The target is the transcription factor WhiB from Actinomycetes.

Target sequence: MSNLSAPLPANNPCGSCPYRRNVPSGVWDASEYEKLPRYDAATTDQPARLFLCHQQDGRICAGWAGCHDMDHNLAARVAVLDGQLTPDEHQQLLDYTTDVPLFDSGQDAADHGRADESNPGQRARQMARKLRHRQKLQAQDAGPSVELDQI

Starting binder sequence: LRKNGGKPASKYQIEMAKDLYVLLRAARIEIIDLIEKYERNPGSLSEERYEYYKEKRDELKILLDAFKEFLEENA

Predicted structure:
Amino acid sequence: MSNLSAPLPANNPCGSCPYRRNVPSGVWDASEYEKLPRYDAATTDQPARLFLCHQQDGRICAGWAGCHDMDHNLAARVAVLDGQLTPDEHQQLLDYTTDVPLFDSGQDAADHGRADESNPGQRARQMARKLRHRQKLQAQDAGPSVELDQI
Amino acid sequence: LRKNGGKPASKYQIEMAKDLYVLLRAARIEIIDLIEKYERNPGSLSEERYEYYKEKRDELKILLDAFKEFLEENA
């Protein structure tokens, strides 16, 4: 297993986070929304990989940490075993909260996000354009990248 | 799992691995039973759930083997 350290969540989810109740529907591709309900399952049925946010430099997604029960999260526990989280960092993740209103589940977030998949409103289109522009700038500003190997 | 960057495993890591091993092993046994039931009686699950359980069985084996090795190395 790779011994990479994952940064703790930012104070609040990014503005386009799919877990935010106020994010418009249709900002992200359907394939991104399909990931969210998997973390609603019982610990043993969950994915074993942390859910990271590229918009916050690969930090653990704050919306994900705030929406899901981190105390019963398989990926967080595996991250402790892999040395990606120290015991203190794990406790901080368990205690993570945000004042930003979040959906009650990954399923609710995904259902909302997909509702206008084929006909997103103006606000969603503006957000998607800003995300695409930021991703383009990040690719141009990044020198040779160090590949992060998540096993 | 690998050594923790060359440092000895912490008590926290060892207890976490023990708890996860027990939990994942029990879940995998139940999944194996469901797979075998379907193979004897295909009406017992949907085909989609059967394929999911087979994938999950294999994923859990990888984790269980890693945790078992970790626990043996730190016994």

All structures and binding effects here are predicted rather than measured, and may be mistaken.

## Step 1: K56N

Does binding survive K56N, in the starting binder's second helix, intact?

Result: No, predicted binding weakens. Lys56 hydrogen-bonds to the backbone of target Thr44 and Gln46 and lies against Asp45, whereas the Asn56 variant cannot be placed reliably on the target. Asparagine may be too short and polar to stand in for lysine's hydrocarbon stem. The start remains the best design so far.

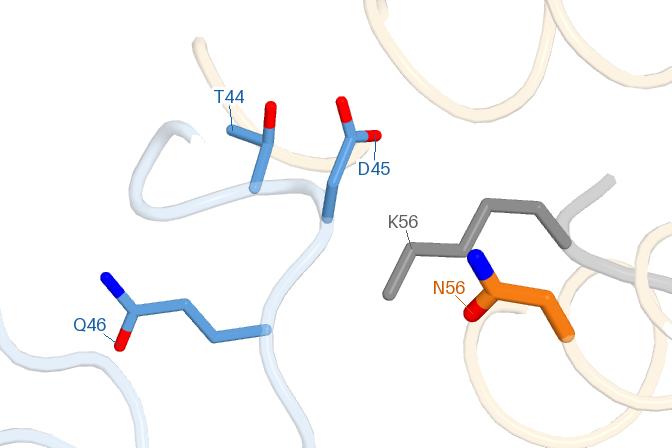
K56N, with the old side chain in gray, the new one in orange, and target Thr44, Asp45 and Gln46 in blue. The close-ups each come from a single predicted structure, whose polar contacts are dashed; the text counts only contacts that most of the models share.

## Step 2: L23F

Would you expect L23F, in the first helix, to help this binder engage the target?

Result: No, it is predicted to hinder engagement. Leu23 rests against target Thr43 and Thr44, and with phenylalanine the binding arrangement becomes uncertain. A rigid ring may be too bulky here, and leucine stays.

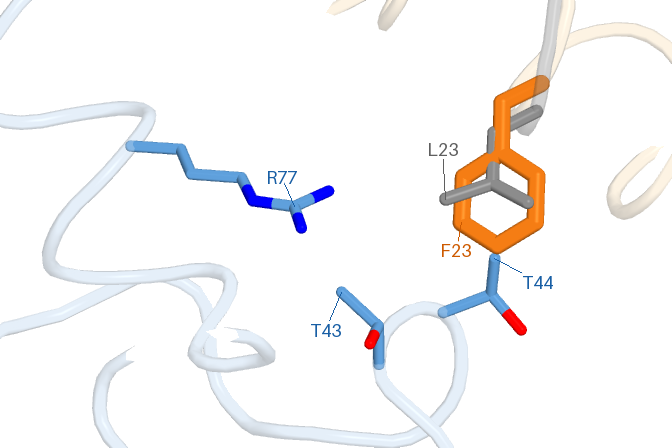
L23F beside target Thr43, Thr44 and Arg77.

## Step 3: L23K

How would you characterise the binding outcome of L23K at the same position?

Result: Predicted binding is about unchanged. Lys23 gives up leucine's contacts with the target threonines and brings a positive charge near target Arg77. Both changes look unfavorable, so their lack of effect suggests that this position contributes little. The replacement is not kept.

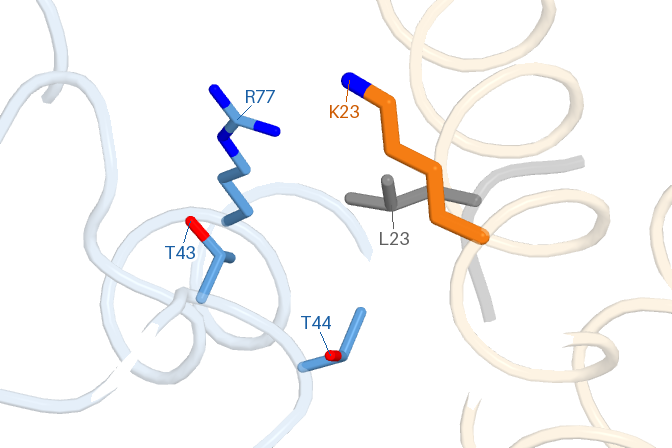
L23K with target Thr43, Thr44 and Arg77.

## Step 4: L20H

Does binding survive L20H, in the binder's first helix, intact?

Result: No, predicted binding weakens sharply. Leu20 lies against target Arg77, and no dependable binding geometry emerges with histidine. Arginine has a hydrocarbon stretch below its charged tip, which probably suits a nonpolar neighbor better than a polar ring. Leu20 stays.

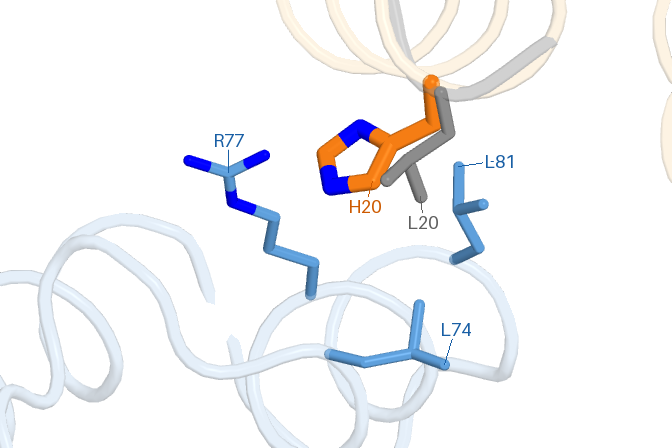
L20H, with the variant laid onto the earlier design's pose, near target Leu74, Arg77 and Leu81.

## Step 5: A27R

Would you expect A27R, further along the first helix, to help the binder engage?

Result: Yes, it is predicted to help. Ala27 touches target Thr44. Arg27 preserves that contact and adds a salt bridge to target Asp45, which probably outweighs binder Leu23 losing touch with target Thr43. A27R is carried forward.

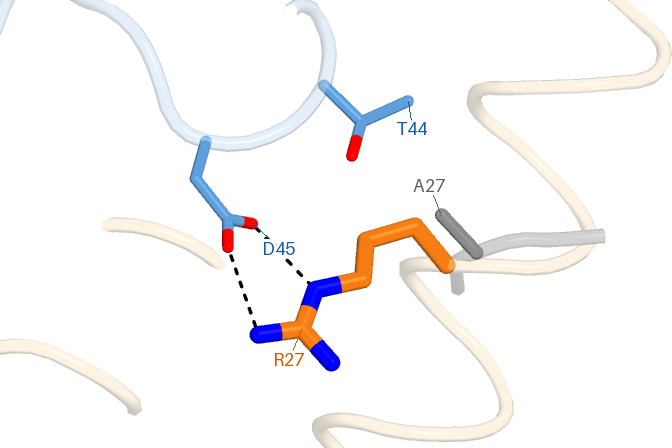
A27R beside target Thr44 and Asp45.

## Step 6: F67I

How would you characterise the outcome of F67I, in the binder's second helix?

Result: Predicted binding is greatly improved. Both side chains sit against target Leu81, but with isoleucine, binder Leu23 regains target Thr43 and binder Tyr52 gains a hydrogen bond to target Asp45. The smaller hydrophobic residue may let the helices settle better on the target. F67I joins A27R in the best design so far.

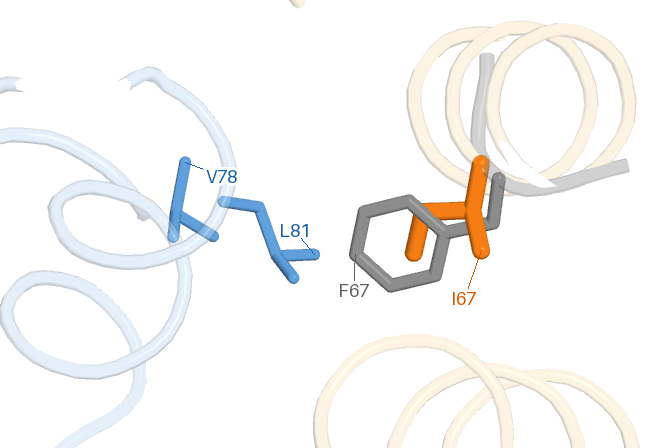
F67I near target Val78 and Leu81.

## Step 7: Y12V

Does binding come through Y12V, early in the binder's first helix, intact?

Result: No, it is predicted to weaken. Tyr12 covers target Val80 and Pro87 and hydrogen-bonds to His90, while valine reaches only Pro87. Binder Gln13 also loses its packing against target Val80, and binder Tyr52 a hydrogen bond to target Asp45. Tyrosine's reach and hydroxyl appear useful, and it stays.

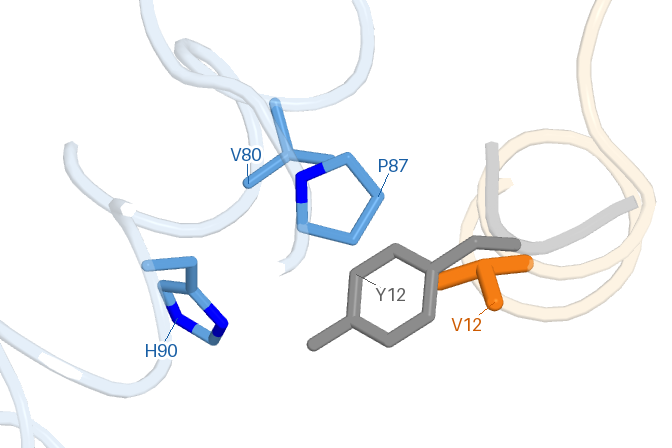
Y12V with target Val80, Pro87 and His90.

## Step 8: K3L

Would you expect K3L, in the binder's opening loop, to aid engagement?

Result: Yes, predicted engagement improves. Lys3 has no lasting contact, whereas Leu3 settles against target Leu81 and Asp82. The loop changes its grip: binder Leu1 releases those residues, and Asn4 takes over from Arg2 in making a backbone hydrogen bond to target Asp82. Leucine plausibly gives the loop a better hydrophobic anchor. K3L is carried forward with A27R and F67I.

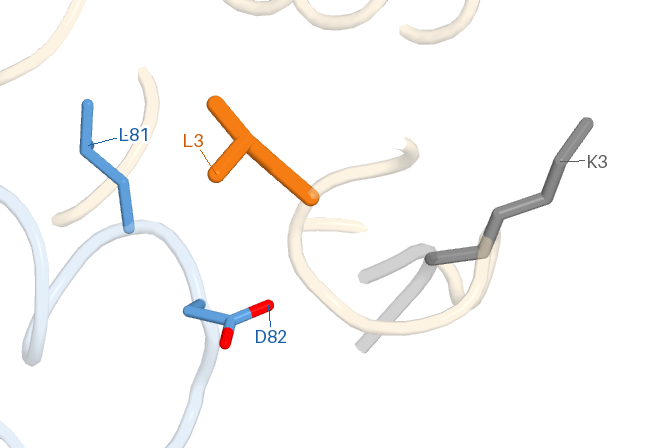
K3L, with the old binder laid onto the new pose, beside target Leu81 and Asp82.

## Step 9: F70D

What is the binding outcome of F70D, late in the binder's second helix?

Result: Predicted binding is impaired. Phe70 only grazes target Leu81, and Asp70 makes no stable contact. Binder Leu3 and Asn4 both lose their hold on target Asp82, so a negative charge near this hydrophobic patch may unsettle the loop. Phe70 stays.

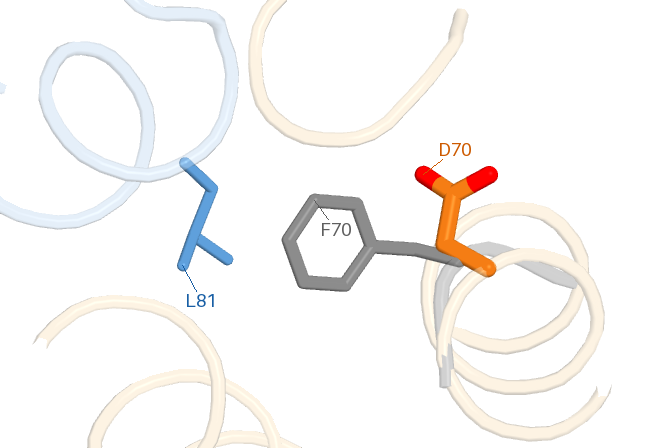
F70D near target Leu81.

## Step 10: L24Y

Does binding survive L24Y, in the binder's first helix, intact?

Result: No, predicted binding is much weaker. Tyr24 retains leucine's contact with target Thr44 and adds Leu74, but the interface shifts around it. Binder Leu20 trades target Leu74 for Leu81, and binder Tyr12 gains packing against target His90. Meanwhile, binder Leu3 leaves target Asp82, and binder Tyr52 loses its hydrogen bond to the target's Asp45 backbone. The large ring probably makes room at its neighbors' expense. Leu24 stays.

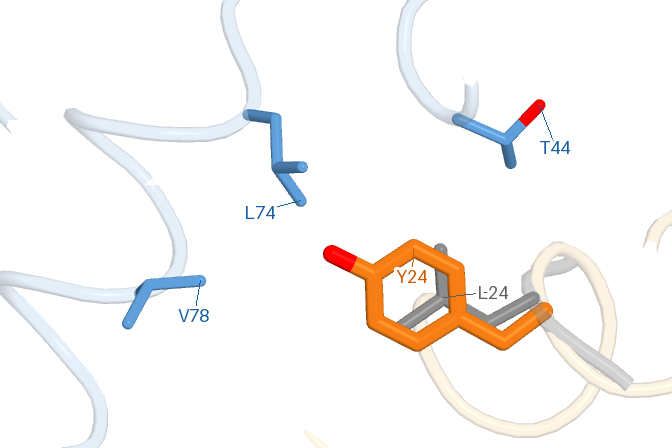
L24Y among target Thr44, Leu74 and Val78.

## Step 11: F70V

Would you expect F70V, in the second helix, to help this binder engage?

Result: No, predicted engagement seems unaffected. Valine loses phenylalanine's faint contact with target Leu81, while binder Asn4, Gln13 and Leu24 gain packing against target Asp82, Leu81 and Leu74, respectively. This suggests that F70D suffers from its charge or polarity more than from losing the ring. F70V is not kept.

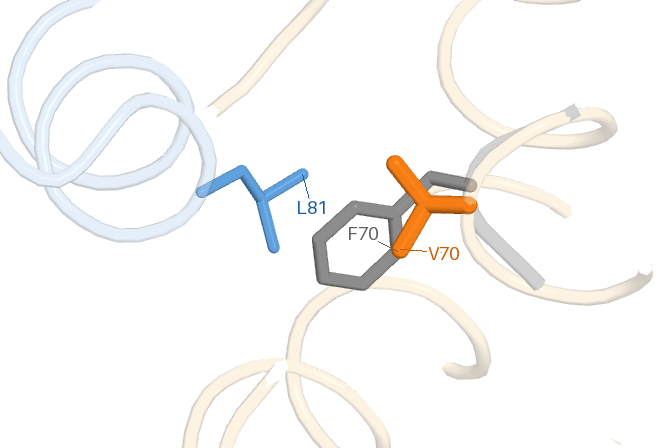
F70V near target Leu81.

## Step 12: L1H

How would you characterise the outcome of L1H, at the tip of the binder's opening loop?

Result: Computed binding is essentially unchanged. Leu1 has no regular partner in the best design so far. His1 touches target Asp82 and hydrogen-bonds to it, but such a bond at a chain end may gain little over bonding to water. Leu1 stays.

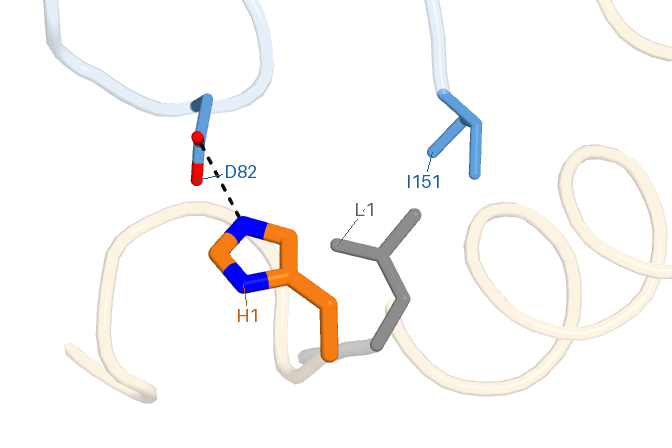
L1H with target Asp82 and Ile151.

## Step 13: R28F

Does binding survive R28F, in the binder's first helix, intact?

Result: Yes, it is predicted to remain about the same. Neither arginine nor phenylalanine makes sustained contact with the target, which probably explains why so different a side chain is tolerated. Arg28 stays.

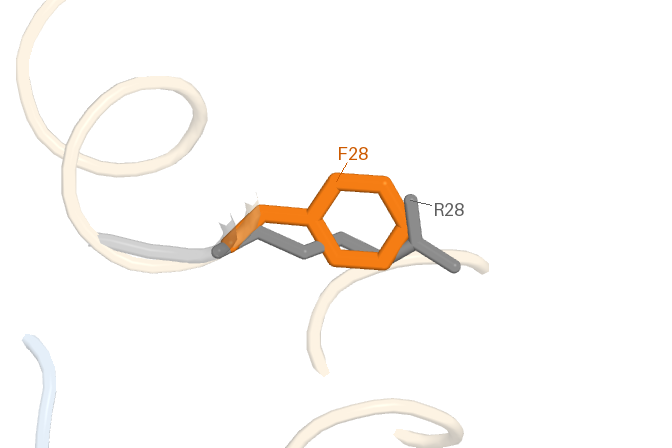
R28F, with no target residue close enough to be drawn.

## Step 14: L23Q

Would you expect L23Q, in the binder's first helix, to aid engagement?

Result: No, modelled engagement holds about level. Leucine's packing against target Thr43 and Thr44 gives way to glancing contact with Thr44 and Arg77. Binder Asp19 gains a salt bridge to target Arg77, which may offset any small loss. The replacement is set aside.

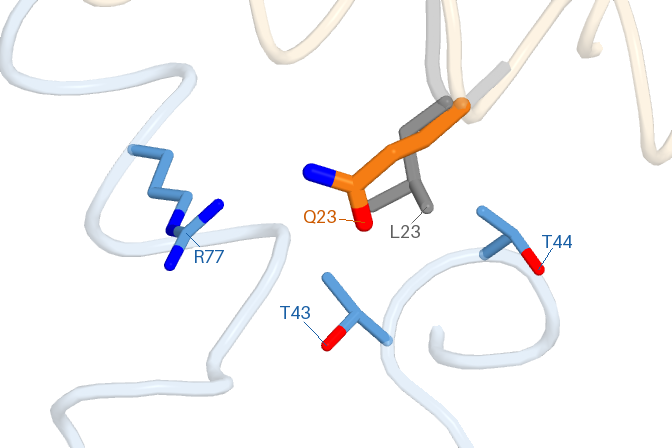
L23Q beside target Thr43, Thr44 and Arg77.

## Step 15: L23E

What is the binding outcome of L23E at that same position?

Result: Predicted binding is about unchanged. Glu23 exchanges leucine's threonine contacts for a salt bridge with target Arg77. Lysine has a similar outcome in the starting design, so charge here seems to matter little, perhaps because water screens it. Leu23 stays.

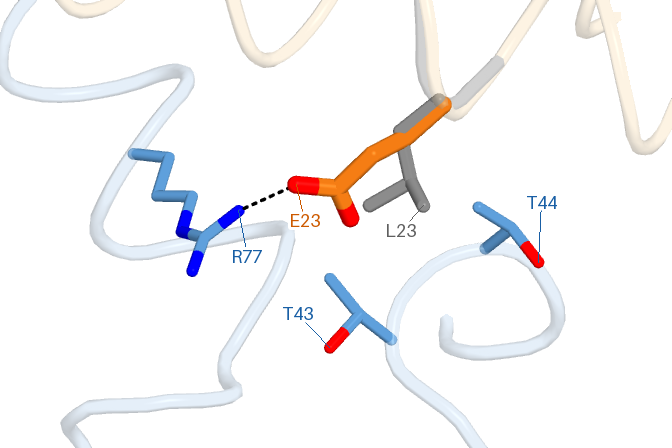
L23E with target Thr43, Thr44 and Arg77.

## Step 16: Y12L

Does binding come through Y12L, in the binder's first helix, intact?

Result: No, predicted binding weakens. Like valine, leucine keeps target Pro87 but loses Val80 and the hydrogen bond to His90. Binder Tyr52 again loses a hydrogen bond to target Asp45, though binder Leu63 gains contact with target Val78. Hydrophobicity alone appears insufficient, and Tyr12 stays.

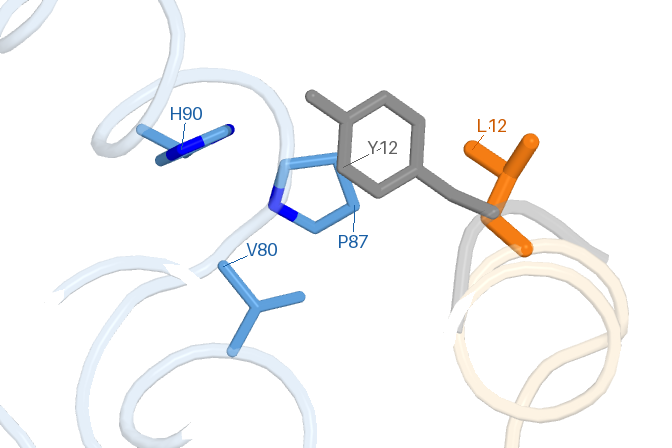
Y12L beside target Val80, Pro87 and His90.

## Step 17: Q13L

Would you expect Q13L, one position along, to help this binder engage?

Result: No, it is predicted to hinder engagement severely. Gln13 rests against target Val80 and hydrogen-bonds to its backbone. Leucine cannot form that bond and merely brushes Val80 and Leu81. Binder Asn4, Tyr12 and Met16 also lose contacts with target Asp82, Val80 and Arg77, respectively, suggesting that glutamine holds this region in register. Gln13 stays.

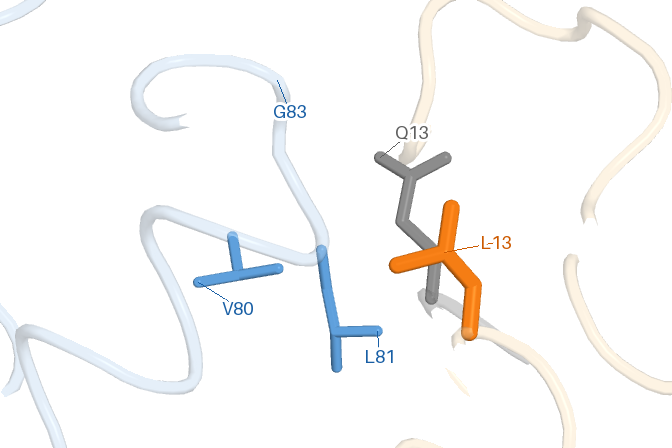
Q13L near target Val80, Leu81 and Gly83.

## Step 18: L20M

How would you characterise the outcome of L20M, in the binder's first helix?

Result: Predicted binding is much the same. Leu20 now lies against target Leu74 and Arg77, while methionine meets Arg77, Val78 and Leu81. Unlike histidine, a flexible nonpolar chain seems able to fill this space. It brings no advantage, and Leu20 stays.

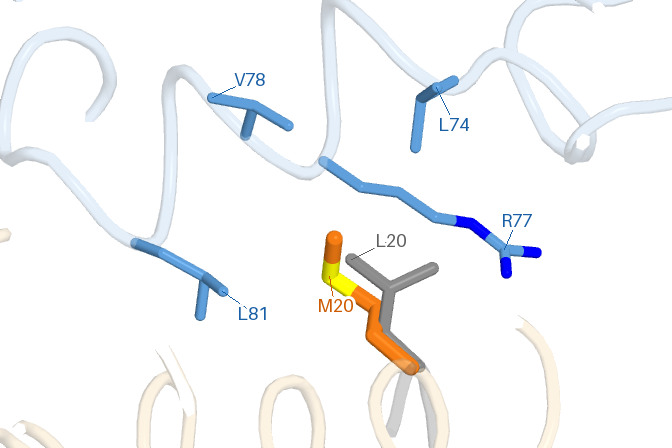
L20M among target Leu74, Arg77, Val78 and Leu81.

## Step 19: K56L

Does binding survive K56L, in the binder's second helix, intact?

Result: Yes, predicted binding is about unchanged. Leucine loses lysine's hydrogen bonds to the target backbone but still lies against target Asp45. Binder Tyr52 loses a hydrogen bond to that aspartate, while binder Glu59 gains a salt bridge to target Arg38. Packing may matter more here than lysine's bonds, or the new bridge may compensate. The contrast with K56N is only suggestive, since that replacement is made in the starting design. Lys56 stays.

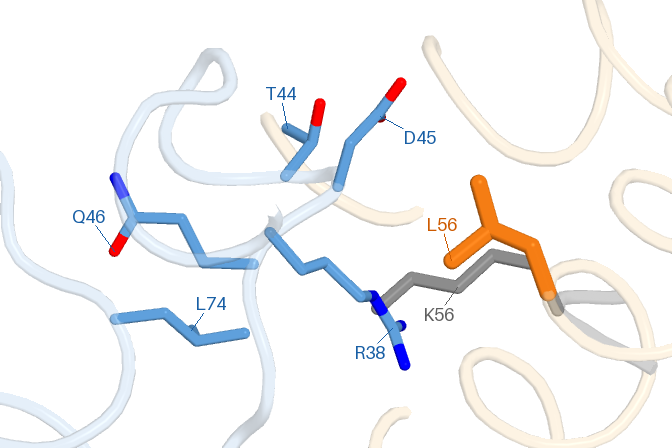
K56L with target Arg38, Thr44, Asp45, Gln46 and Leu74.

## What this target wants

The best design overall carries K3L, A27R and F67I. It is predicted to bind far better than the start, and its interface is modelled with confidence.

Final binder sequence: LRLNGGKPASKYQIEMAKDLYVLLRARRIEIIDLIEKYERNPGSLSEERYEYYKEKRDELKILLDAIKEFLEENA

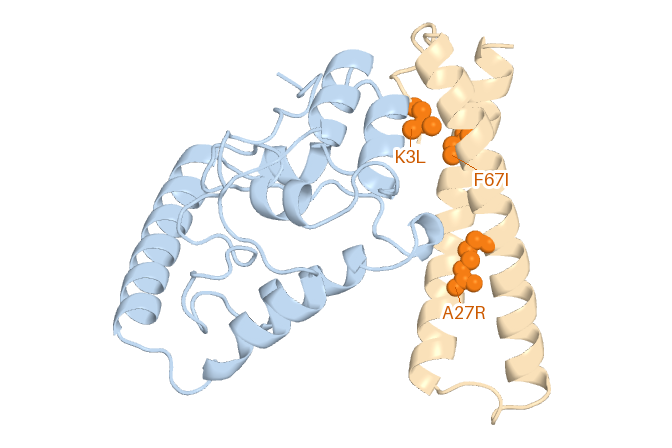
The whole final complex, with the target pale blue, the binder pale orange and the side chains that differ from the start as orange spheres.

Around target Leu74, Arg77, Val80 and Leu81, the predictions favor nonpolar side chains of moderate size: leucine at binder position 3, leucine or methionine at 20, and isoleucine over phenylalanine at 67. Binder Met16 and Ala17 also cover this patch, though neither is varied. Beside them, the predictions favor Tyr12 and Gln13, which combine packing with hydrogen bonds to target His90 and the Val80 backbone, respectively.

Around target Thr44 and Asp45, they favor leucine at binder position 24, arginine at 27 for its salt bridge, and a side chain at 56 that can lie against the aspartate, such as lysine or leucine. Binder Tyr52 adds hydrogen bonding there. Binder positions 1 and 28 tolerate the replacements tried, position 23 accepts flexible polar or charged residues, and position 70 accepts valine, all without predicted gain.

The predictions argue against the rings tried at binder positions 20, 23 and 24, aliphatic replacements for Tyr12 or Gln13, asparagine at 56 and aspartate at 70.